# Antibody swaps against a cyclophilin-like domain

The target is a cyclophilin-like domain-containing protein from Pseudomonadota.

Target sequence: MKQKCTLPLLALIFISTFSLSEAKTVKIKITLESTTGQQSHTATLEDNPTAQALLAQLPLTLKAENYGGIEKIAYLPQKLPDSPSHNGNFAPKAGDVTYYAPWGNLALFHGSTKPANGLVYLGRFASEFRPSATANQIRIERIE

Starting antibody Fv, numbered sequentially along each chain: VH: QITLKESGPTLVKPTQTLTLTCTFSGFSLDEYRLKISWIRQPPGKALEWLASIFSEDDKEYNPSLKSRLTVTKDTSKNQVVLTMTNMDPVDTATYYCARTDGNTPDYWGQGTLVTVSS VL: DIQMTQSPSSLSTSVGDRVTITCRASQDIGGMLAWYQQKPGKAPKLLIYDASTLHSGVASRFSGSGSGTDFTFTISSLQPEDVATYFCQQSRTAPVTFGQGTKLEIK

Co-folded model of the target and the binder:
């Protein structure tokens, strides 16, 4: 005997065809050159304004210098814009790829230190980073 | 209150070794990019950087003087020590220690005049 | 090493005058330049870093500008207490180097 037909409530869930562009991580290769040879390392960068501005300058060949016994640094030809969400809110550690805004340099950490205002996190090396103390040049290039 | 003060001999004979101590207060050497630098000024001449030392005992030396310089620290006493060997009359200068942020000395001690003469 | 050359070597002017001192680096240092004031028998005092940024507690009559190799230090209105020697310093690379100084006097 009689079945009740209930009309299904049509919830129009528009599955947005607008895919939010997912944050895309980008890989770079950093090659350190010294009198005894070269070392190459792959790093994955964050999707932040500072990292994007660095990528826009690639490829780069820069003088590399030691700083403080825990960093290999290289000054950029142009300063990068800030990324407030990644500035000064982390303790640098070995393998971190960073930018120090007050001096306009990349800072590639092979040791640890305290958080610092003006130090912007860019990403990390995929493997252990032990730069030669005599490495005096870096090449930086994007990897797809 | 950031302060630094140099102490040591004011008169040294040629060939002797100079030892100067920097005593500091009002800051910690373990802050990022801070170091203690030794800088000298011969009478009427430009300042010349000699050496720097970080909290992790990493050291930097002026290449022209590196063979004569040693810098060490004692963090329990807030002291840094400069040693310079084989002093010569041309080394007569006022010697300063300075707190240095990156490569910029931002607070200086009063300085000590060291005269090298026979 | 990066050589730092100042001009003039000495300057004599009147209270209230504008003072201009220049500094030239032997190679591109970006904006990595500091200015110091040194009074007779005293240690240098940092006035300006990064070419144009005033150090804490420094009077606003002091200013700096420039980038690359050419830099300018200005006192907008000279005061009696500004009698000193002024030095530039490059902070780009070790060994850090200083200008020879500019001696400023009041007429």
């Amino acid at each position: 005997m009689k079945q009740k037909c209930t009309l299904p409530l049509l919830a129009l869930i528009f599955i947005s065809t607008f895919s939010l562009s997912e944050a895309k991580t980008v890989k770079i290769k950093i090659t350190l050159e010294s009198t005894t040879g070269q070392q190459s390392h792959t790093a994955t960068l964050e999707d932040n304004p500072t990292a994007q501005a660095l990528l826009a300058q690639l490829p780069l060949t820069l003088k590399a210098e030691n700083y403080g016994g825990i960093e290999k640094i290289a000054y950029l030809p142009q300063k990068l814009p800030d990324s407030p969400s990644h500035n000064g809110n982390f303790a640098p550690k070995a393998g971190d790829v960073t930018y120090y805004a007050p001096w306009g340099n990349l800072a590639l950490f092979h040791g640890s230190t305290k958080p610092a205002n003006g130090l912007v996190y860019l990403g990390r090396f995929a493997s252990e980073f032990r730069p030669s103390a005599t490495a005096n040049q870096i090449r930086i290039e994007r990897i797809e | 209150q950031i302060t630094l003060k140099e102490s040591g001999p004011t008169l040294v004979k040629p060939t002797q070794t100079l030892t100067l101590t920097c005593t500091f207060s009002g800051f910690s050497l373990d802050e990022y990019r801070l170091k203690i630098s030794w800088i000298r000024q011969p009478p009427g001449k430009a300042l010349e950087w000699l050496a720097s030392i970080f909290s992790e005992d990493d050291k930097e030396y002026n290449p022209s003087l590196k063979s004569r310089l040693t810098v060490t620290k004692d963090t329990s006493k807030n002291q840094v020590v400069l040693t310079m060997t084989n002093m010569d009359p041309v080394d007569t200068a006022t010697y300063y220690c300075a707190r240095t942020d990156g490569n910029t000395p931002d607070y200086w001690g009063q300085g000590t005049l060291v005269t090298v003469s026979s | 090493d990066i050589q730092m050359t100042q001009s003039p070597s000495s300057l004599s002017t009147s209270v209230g005058d504008r003072v201009t001192i220049t500094c030239r680096a032997s190679q591109d240092i970006g904006g990595m330049l500091a200015w110091y004031q040194q009074k007779p028998g005293k240690a240098p005092k940092l006035l300006i870093y990064d070419a144009s940024t005033l150090h804490s507690g420094v009077a606003s009559r002091f200013s700096g500008s420039g980038s690359g190799t050419d830099f300018t230090f200005t006192i907008s209105s000279l005061q009696p207490e500004d009698v000193a020697t002024y030095f530039c310093q490059q902070s780009r690379t070790a060994p850090v180097t200083f200008g020879q100084g500019t001696k400023l006097e009041i007429k």

All structures and outcomes here come from computation, not from experiment.

## VH N103R

What does arginine do at this CDR-H3 position?

Prediction: The modelled interaction gets weaker. The asparagine only grazes target W103, and the arginine variant cannot be placed reliably, so contacts do not explain the loss. The starting design remains the incumbent.

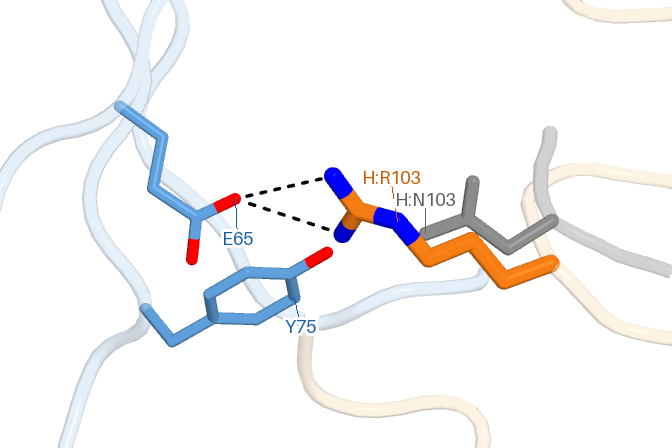
VH N103R, with the old side chain gray, the new one orange, and target E65 and Y75 blue. Dashes in these pictures mark polar contacts in a single prediction; the text follows the consensus of the predictions, so the two can differ.

## VL M32F

How does an aromatic ring compare with methionine in CDR-L1?

Prediction: The computed interaction is much weaker. Methionine rests against target Y75 and W103, whereas phenylalanine yields no dependable binding mode. A flexible chain may fit these rings where a rigid one cannot.

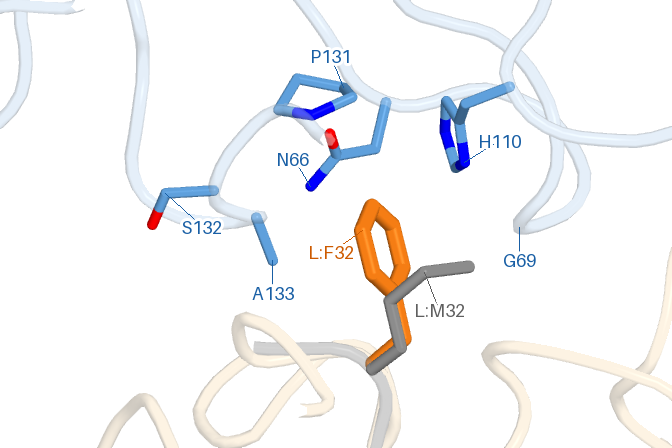
VL M32F, binders superimposed, with target N66, G69, H110 and P131.

## VH R33G and VH G102N

What follows when CDR-H1 gains a glycine and CDR-H3 trades one for asparagine?

Prediction: Together the swaps greatly weaken the modelled interaction. VH R33 normally forms a salt bridge with target E71, hydrogen-bonds to N105 and the Y67 backbone, and lies against Y67 and Y100. VH G102 just brushes target Y67 and W103. The variant's placement is uncertain, and the two effects cannot be separated.

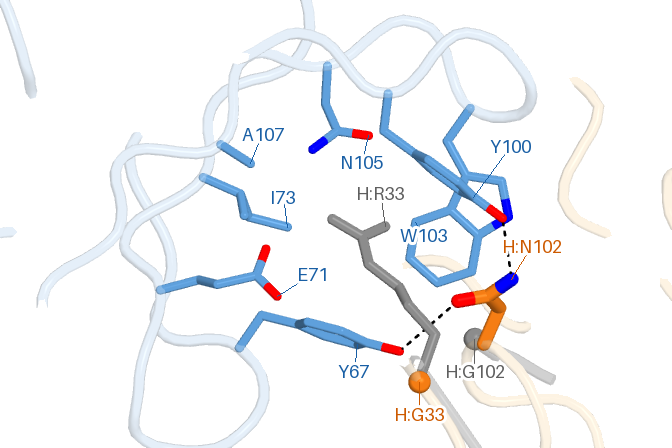
VH R33G and VH G102N with target Y67, E71, Y100, W103 and N105.

## VH R33M

What if that arginine alone becomes methionine?

Prediction: A far weaker modelled interaction results, without a trustworthy pose. Methionine is long but cannot reproduce the salt bridge to target E71 or arginine's hydrogen bond to N105, which suggests that length alone is insufficient.

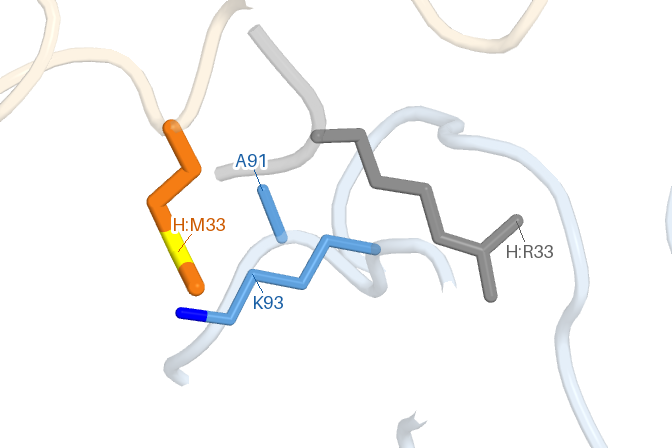
VH R33M, binders superimposed, with target A91 and K93.

## VL G30R

How does arginine fare in place of this CDR-L1 glycine?

Prediction: The modelled interaction gets stronger, and this variant becomes the incumbent. Glycine has no lasting contact, while arginine reaches target Y75 and hydrogen-bonds to the L76 backbone. Its reach probably helps by extending the interface.

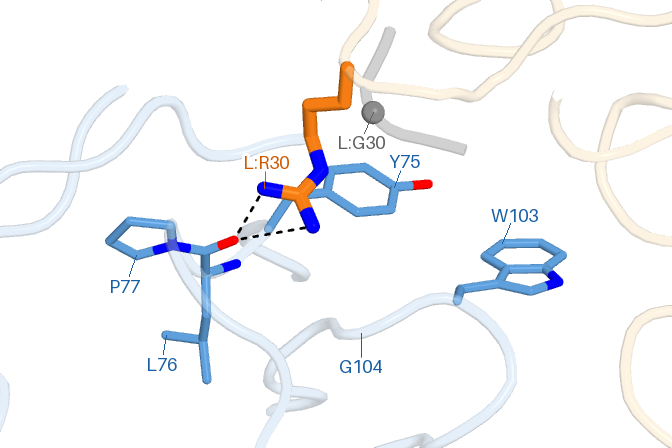
VL G30R with target Y75, L76, P77 and W103.

## VH D58S

What happens when a CDR-H2 aspartate becomes serine?

Prediction: The computed interaction strengthens greatly, so the swap joins VL G30R in the incumbent. Both residues touch target G68 and hydrogen-bond to the G69 backbone, though serine gives up packing against G69. VH E56 gains its own bond to that backbone, while VH D30 and VL M32 pick up packing against target K114 and W103, respectively. A small, neutral hydroxyl may suit this glycine loop better than a carboxylate, letting neighbours settle in.

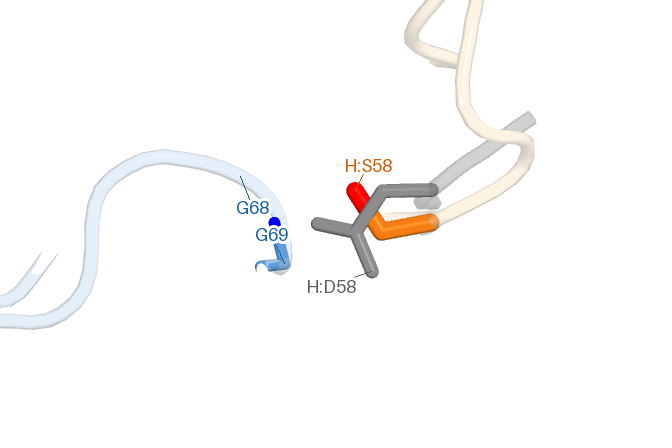
VH D58S with target G68 and G69.

## VH G102L

What does a leucine side chain do here in CDR-H3?

Prediction: It weakens the modelled interaction. Leucine keeps the hydrogen bond from glycine's backbone to target Y67 and adds packing against Y67, Y75 and W103, but VH R33 loses its contact with target W103. The added bulk may disturb an arrangement worth more than the new packing.

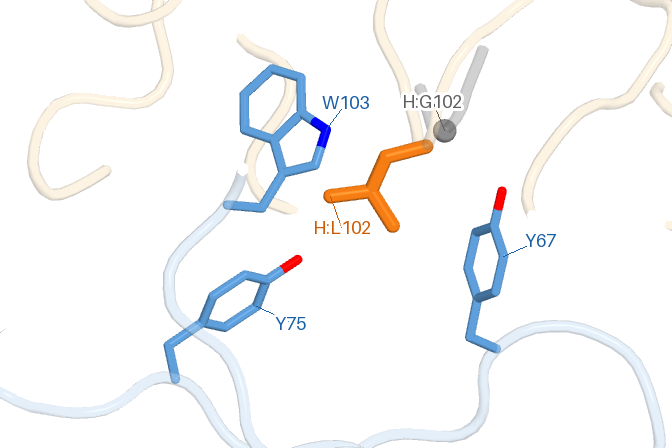
VH G102L with target Y67, Y75 and W103.

## VH Y32W

How does tryptophan compare with this CDR-H1 tyrosine?

Prediction: The modelled interaction comes out weaker. Both rings hydrogen-bond to target E71 and nestle among E71, Y100, F109, T113, A116 and L119. The unchanged contacts leave the difference unexplained.

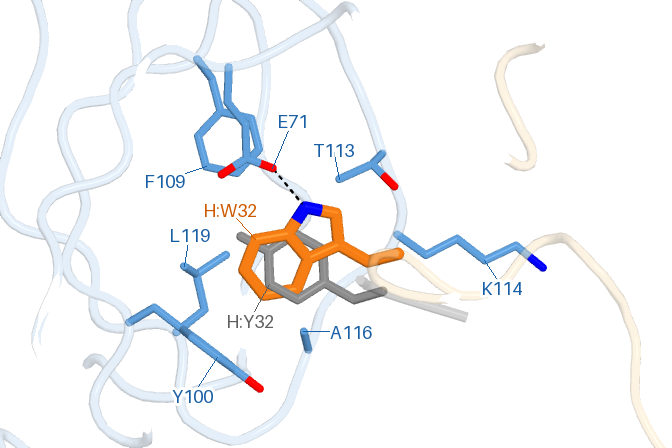
VH Y32W with target E71, Y100, F109, T113, A116 and L119.

## VH Y32K

What does lysine do at the same position?

Prediction: The computed interaction becomes much weaker. Lysine holds none of tyrosine's contacts, and the antibody shifts. Also lost are the VH D30 salt bridge to target K114, the VH G102 bond to target Y67 and VL M32 packing against target W103. This largely hydrophobic pocket seems to prefer a ring to a charge, despite target E71.

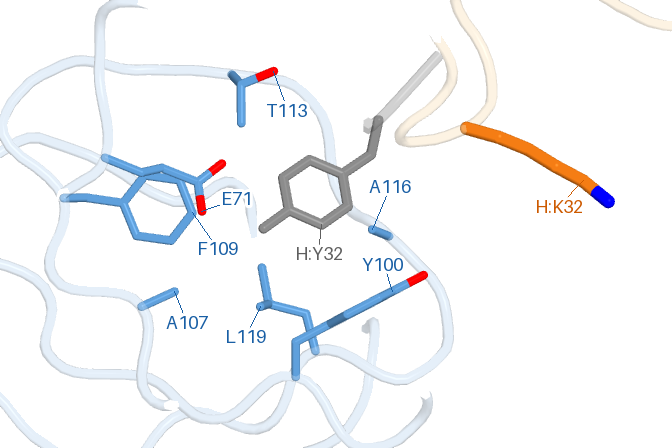
VH Y32K with target E71, Y100, F109 and L119.

## VH Y32M and VL D50V

What comes of pairing methionine here with valine in CDR-L2?

Prediction: The pair sharply weakens the modelled interaction. Of tyrosine's partners, methionine retains only target A116. Valine meets target W103, where aspartate had no persistent contact. VH D101 gains a hydrogen bond to target Y100, VH T104 replaces VH R33 against target W103, and VL R92 nears the like-charged target K63. Poor filling of the pocket is a plausible cause, though neither swap is tested alone.

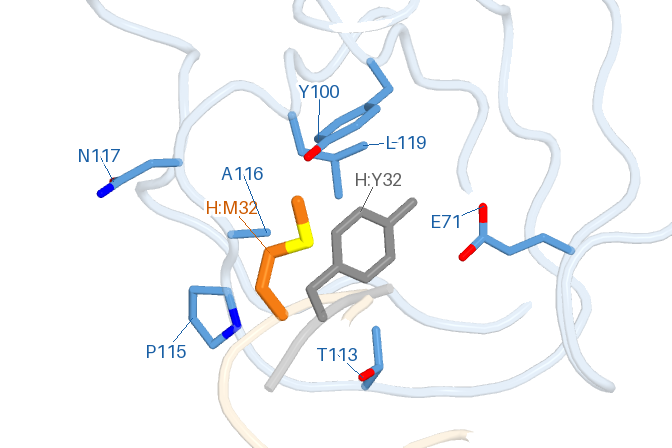
VH Y32M with target E71, Y100, T113, A116 and L119.

## VH R33K and VH F54S

How do lysine in CDR-H1 and serine in CDR-H2 fare together?

Prediction: The modelled interaction is far weaker, and no reliable complex emerges. In the incumbent, VH R33 pairs with target E71 amid Y67, Y100 and W103, while VH F54 covers target Y67 and G68. Lysine keeps the charge but lacks arginine's flat guanidinium group, and serine has no ring. Either change could be responsible.

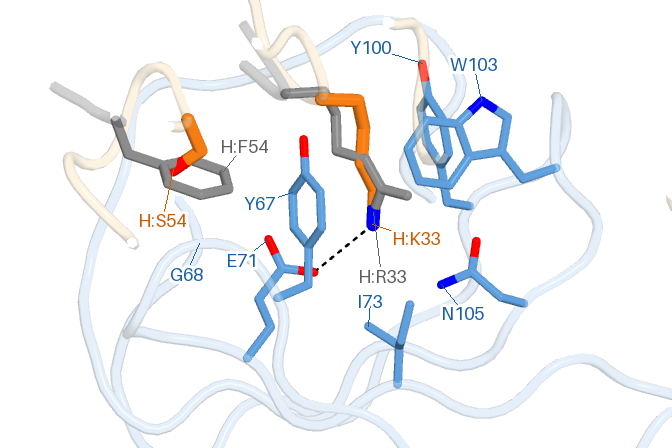
VH R33K and VH F54S with target Y67, G68, E71, Y100 and W103.

## VH S58G

What if the CDR-H2 serine becomes glycine?

Prediction: The computed interaction weakens greatly. Serine's hydrogen bond to target G69 disappears, and glycine merely skims G68 and I70. The antibody moves, bringing VH K35, F54 and K59 to target Y67, I70 and G68, respectively, but breaking hydrogen bonds from VH E56, VH G102 and VL R30. Serine's advantage therefore seems to involve its hydroxyl as well as its size.

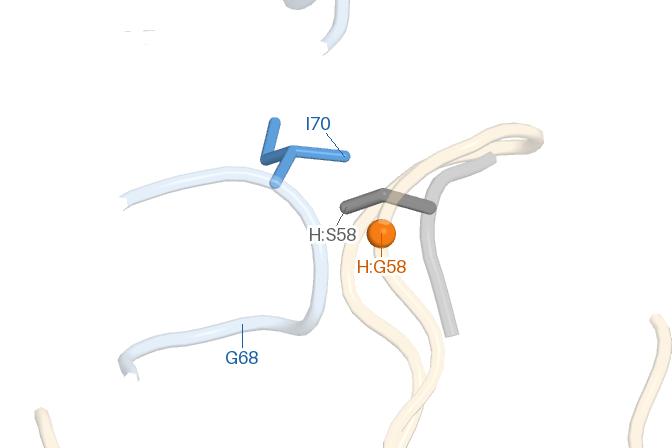
VH S58G, binders superimposed, with target G68 and I70.

## VH F54N

How does asparagine compare with the CDR-H2 phenylalanine?

Prediction: It leaves the modelled interaction much weaker. Phenylalanine lies against target Y67 and G68, whereas this variant has no dependable placement. A small polar amide probably cannot replace that broad nonpolar face.

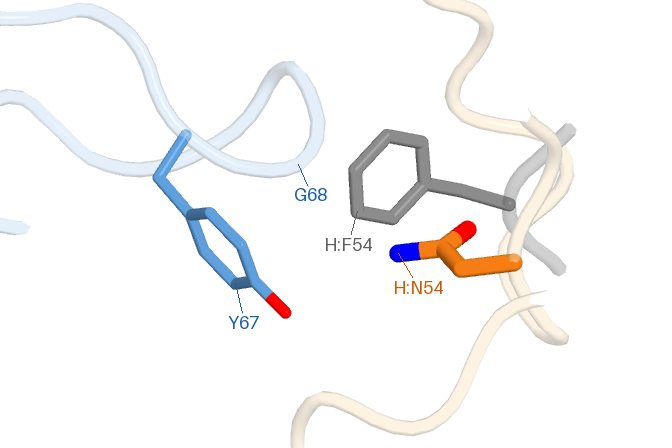
VH F54N with target Y67 and G68.

## VH S28E and VL G31F

What results from glutamate in CDR-H1 plus phenylalanine in CDR-L1?

Prediction: The modelled interaction grows stronger, and both swaps enter the incumbent. Neither original residue steadily touches the target, nor does the glutamate, but phenylalanine meets target W103. Meanwhile, VH R33 loses its backbone bond to target Y67, VH S58 its packing against target G68, and VL R30 its bond to target L76. VL R92 also approaches target K63. The new ring contact may outweigh these costs, but neither swap is isolated.

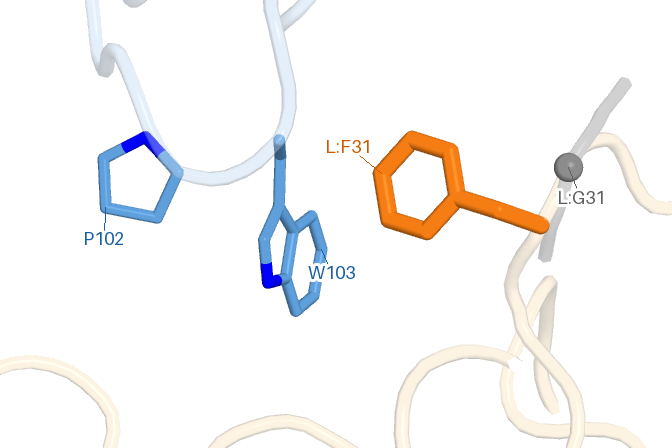
VL G31F with target P102 and W103.

## What this target wants

The best design carries VH S28E, VH D58S, VL G30R and VL G31F. Its interface is confidently modelled, and its predicted interaction is far stronger than that of the starting design.

Final sequence: VH: QITLKESGPTLVKPTQTLTLTCTFSGFELDEYRLKISWIRQPPGKALEWLASIFSEDSKEYNPSLKSRLTVTKDTSKNQVVLTMTNMDPVDTATYYCARTDGNTPDYWGQGTLVTVSS VL: DIQMTQSPSSLSTSVGDRVTITCRASQDIRFMLAWYQQKPGKAPKLLIYDASTLHSGVASRFSGSGSGTDFTFTISSLQPEDVATYFCQQSRTAPVTFGQGTKLEIK

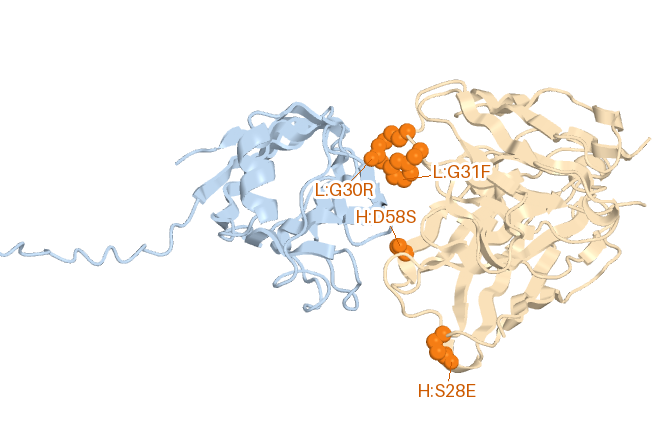
The final complex, with the target pale blue, the binder pale orange and side chains that differ from the start as orange spheres.

In VH, the predictions favor tyrosine at 32 to fill the pocket around target Y100 and F109, and arginine at 33, with both engaging target E71. They also favor phenylalanine at VH 54 against target Y67, and a small hydrogen-bonding serine at VH 58 beside target G69.

In VL, they favor covering target Y75 and W103 with a long arginine at VL 30 and a flexible methionine at VL 32. Phenylalanine at VL 31 is supported only in combination with VH S28E.

The predictions argue against removing the ring at VH 32 or 54, replacing VH R33, or trimming VH 58 to glycine. Extra bulk also calls for caution: VH Y32W, VH G102L, VH N103R and VL M32F all weaken the modelled interaction, even though the leucine adds contacts.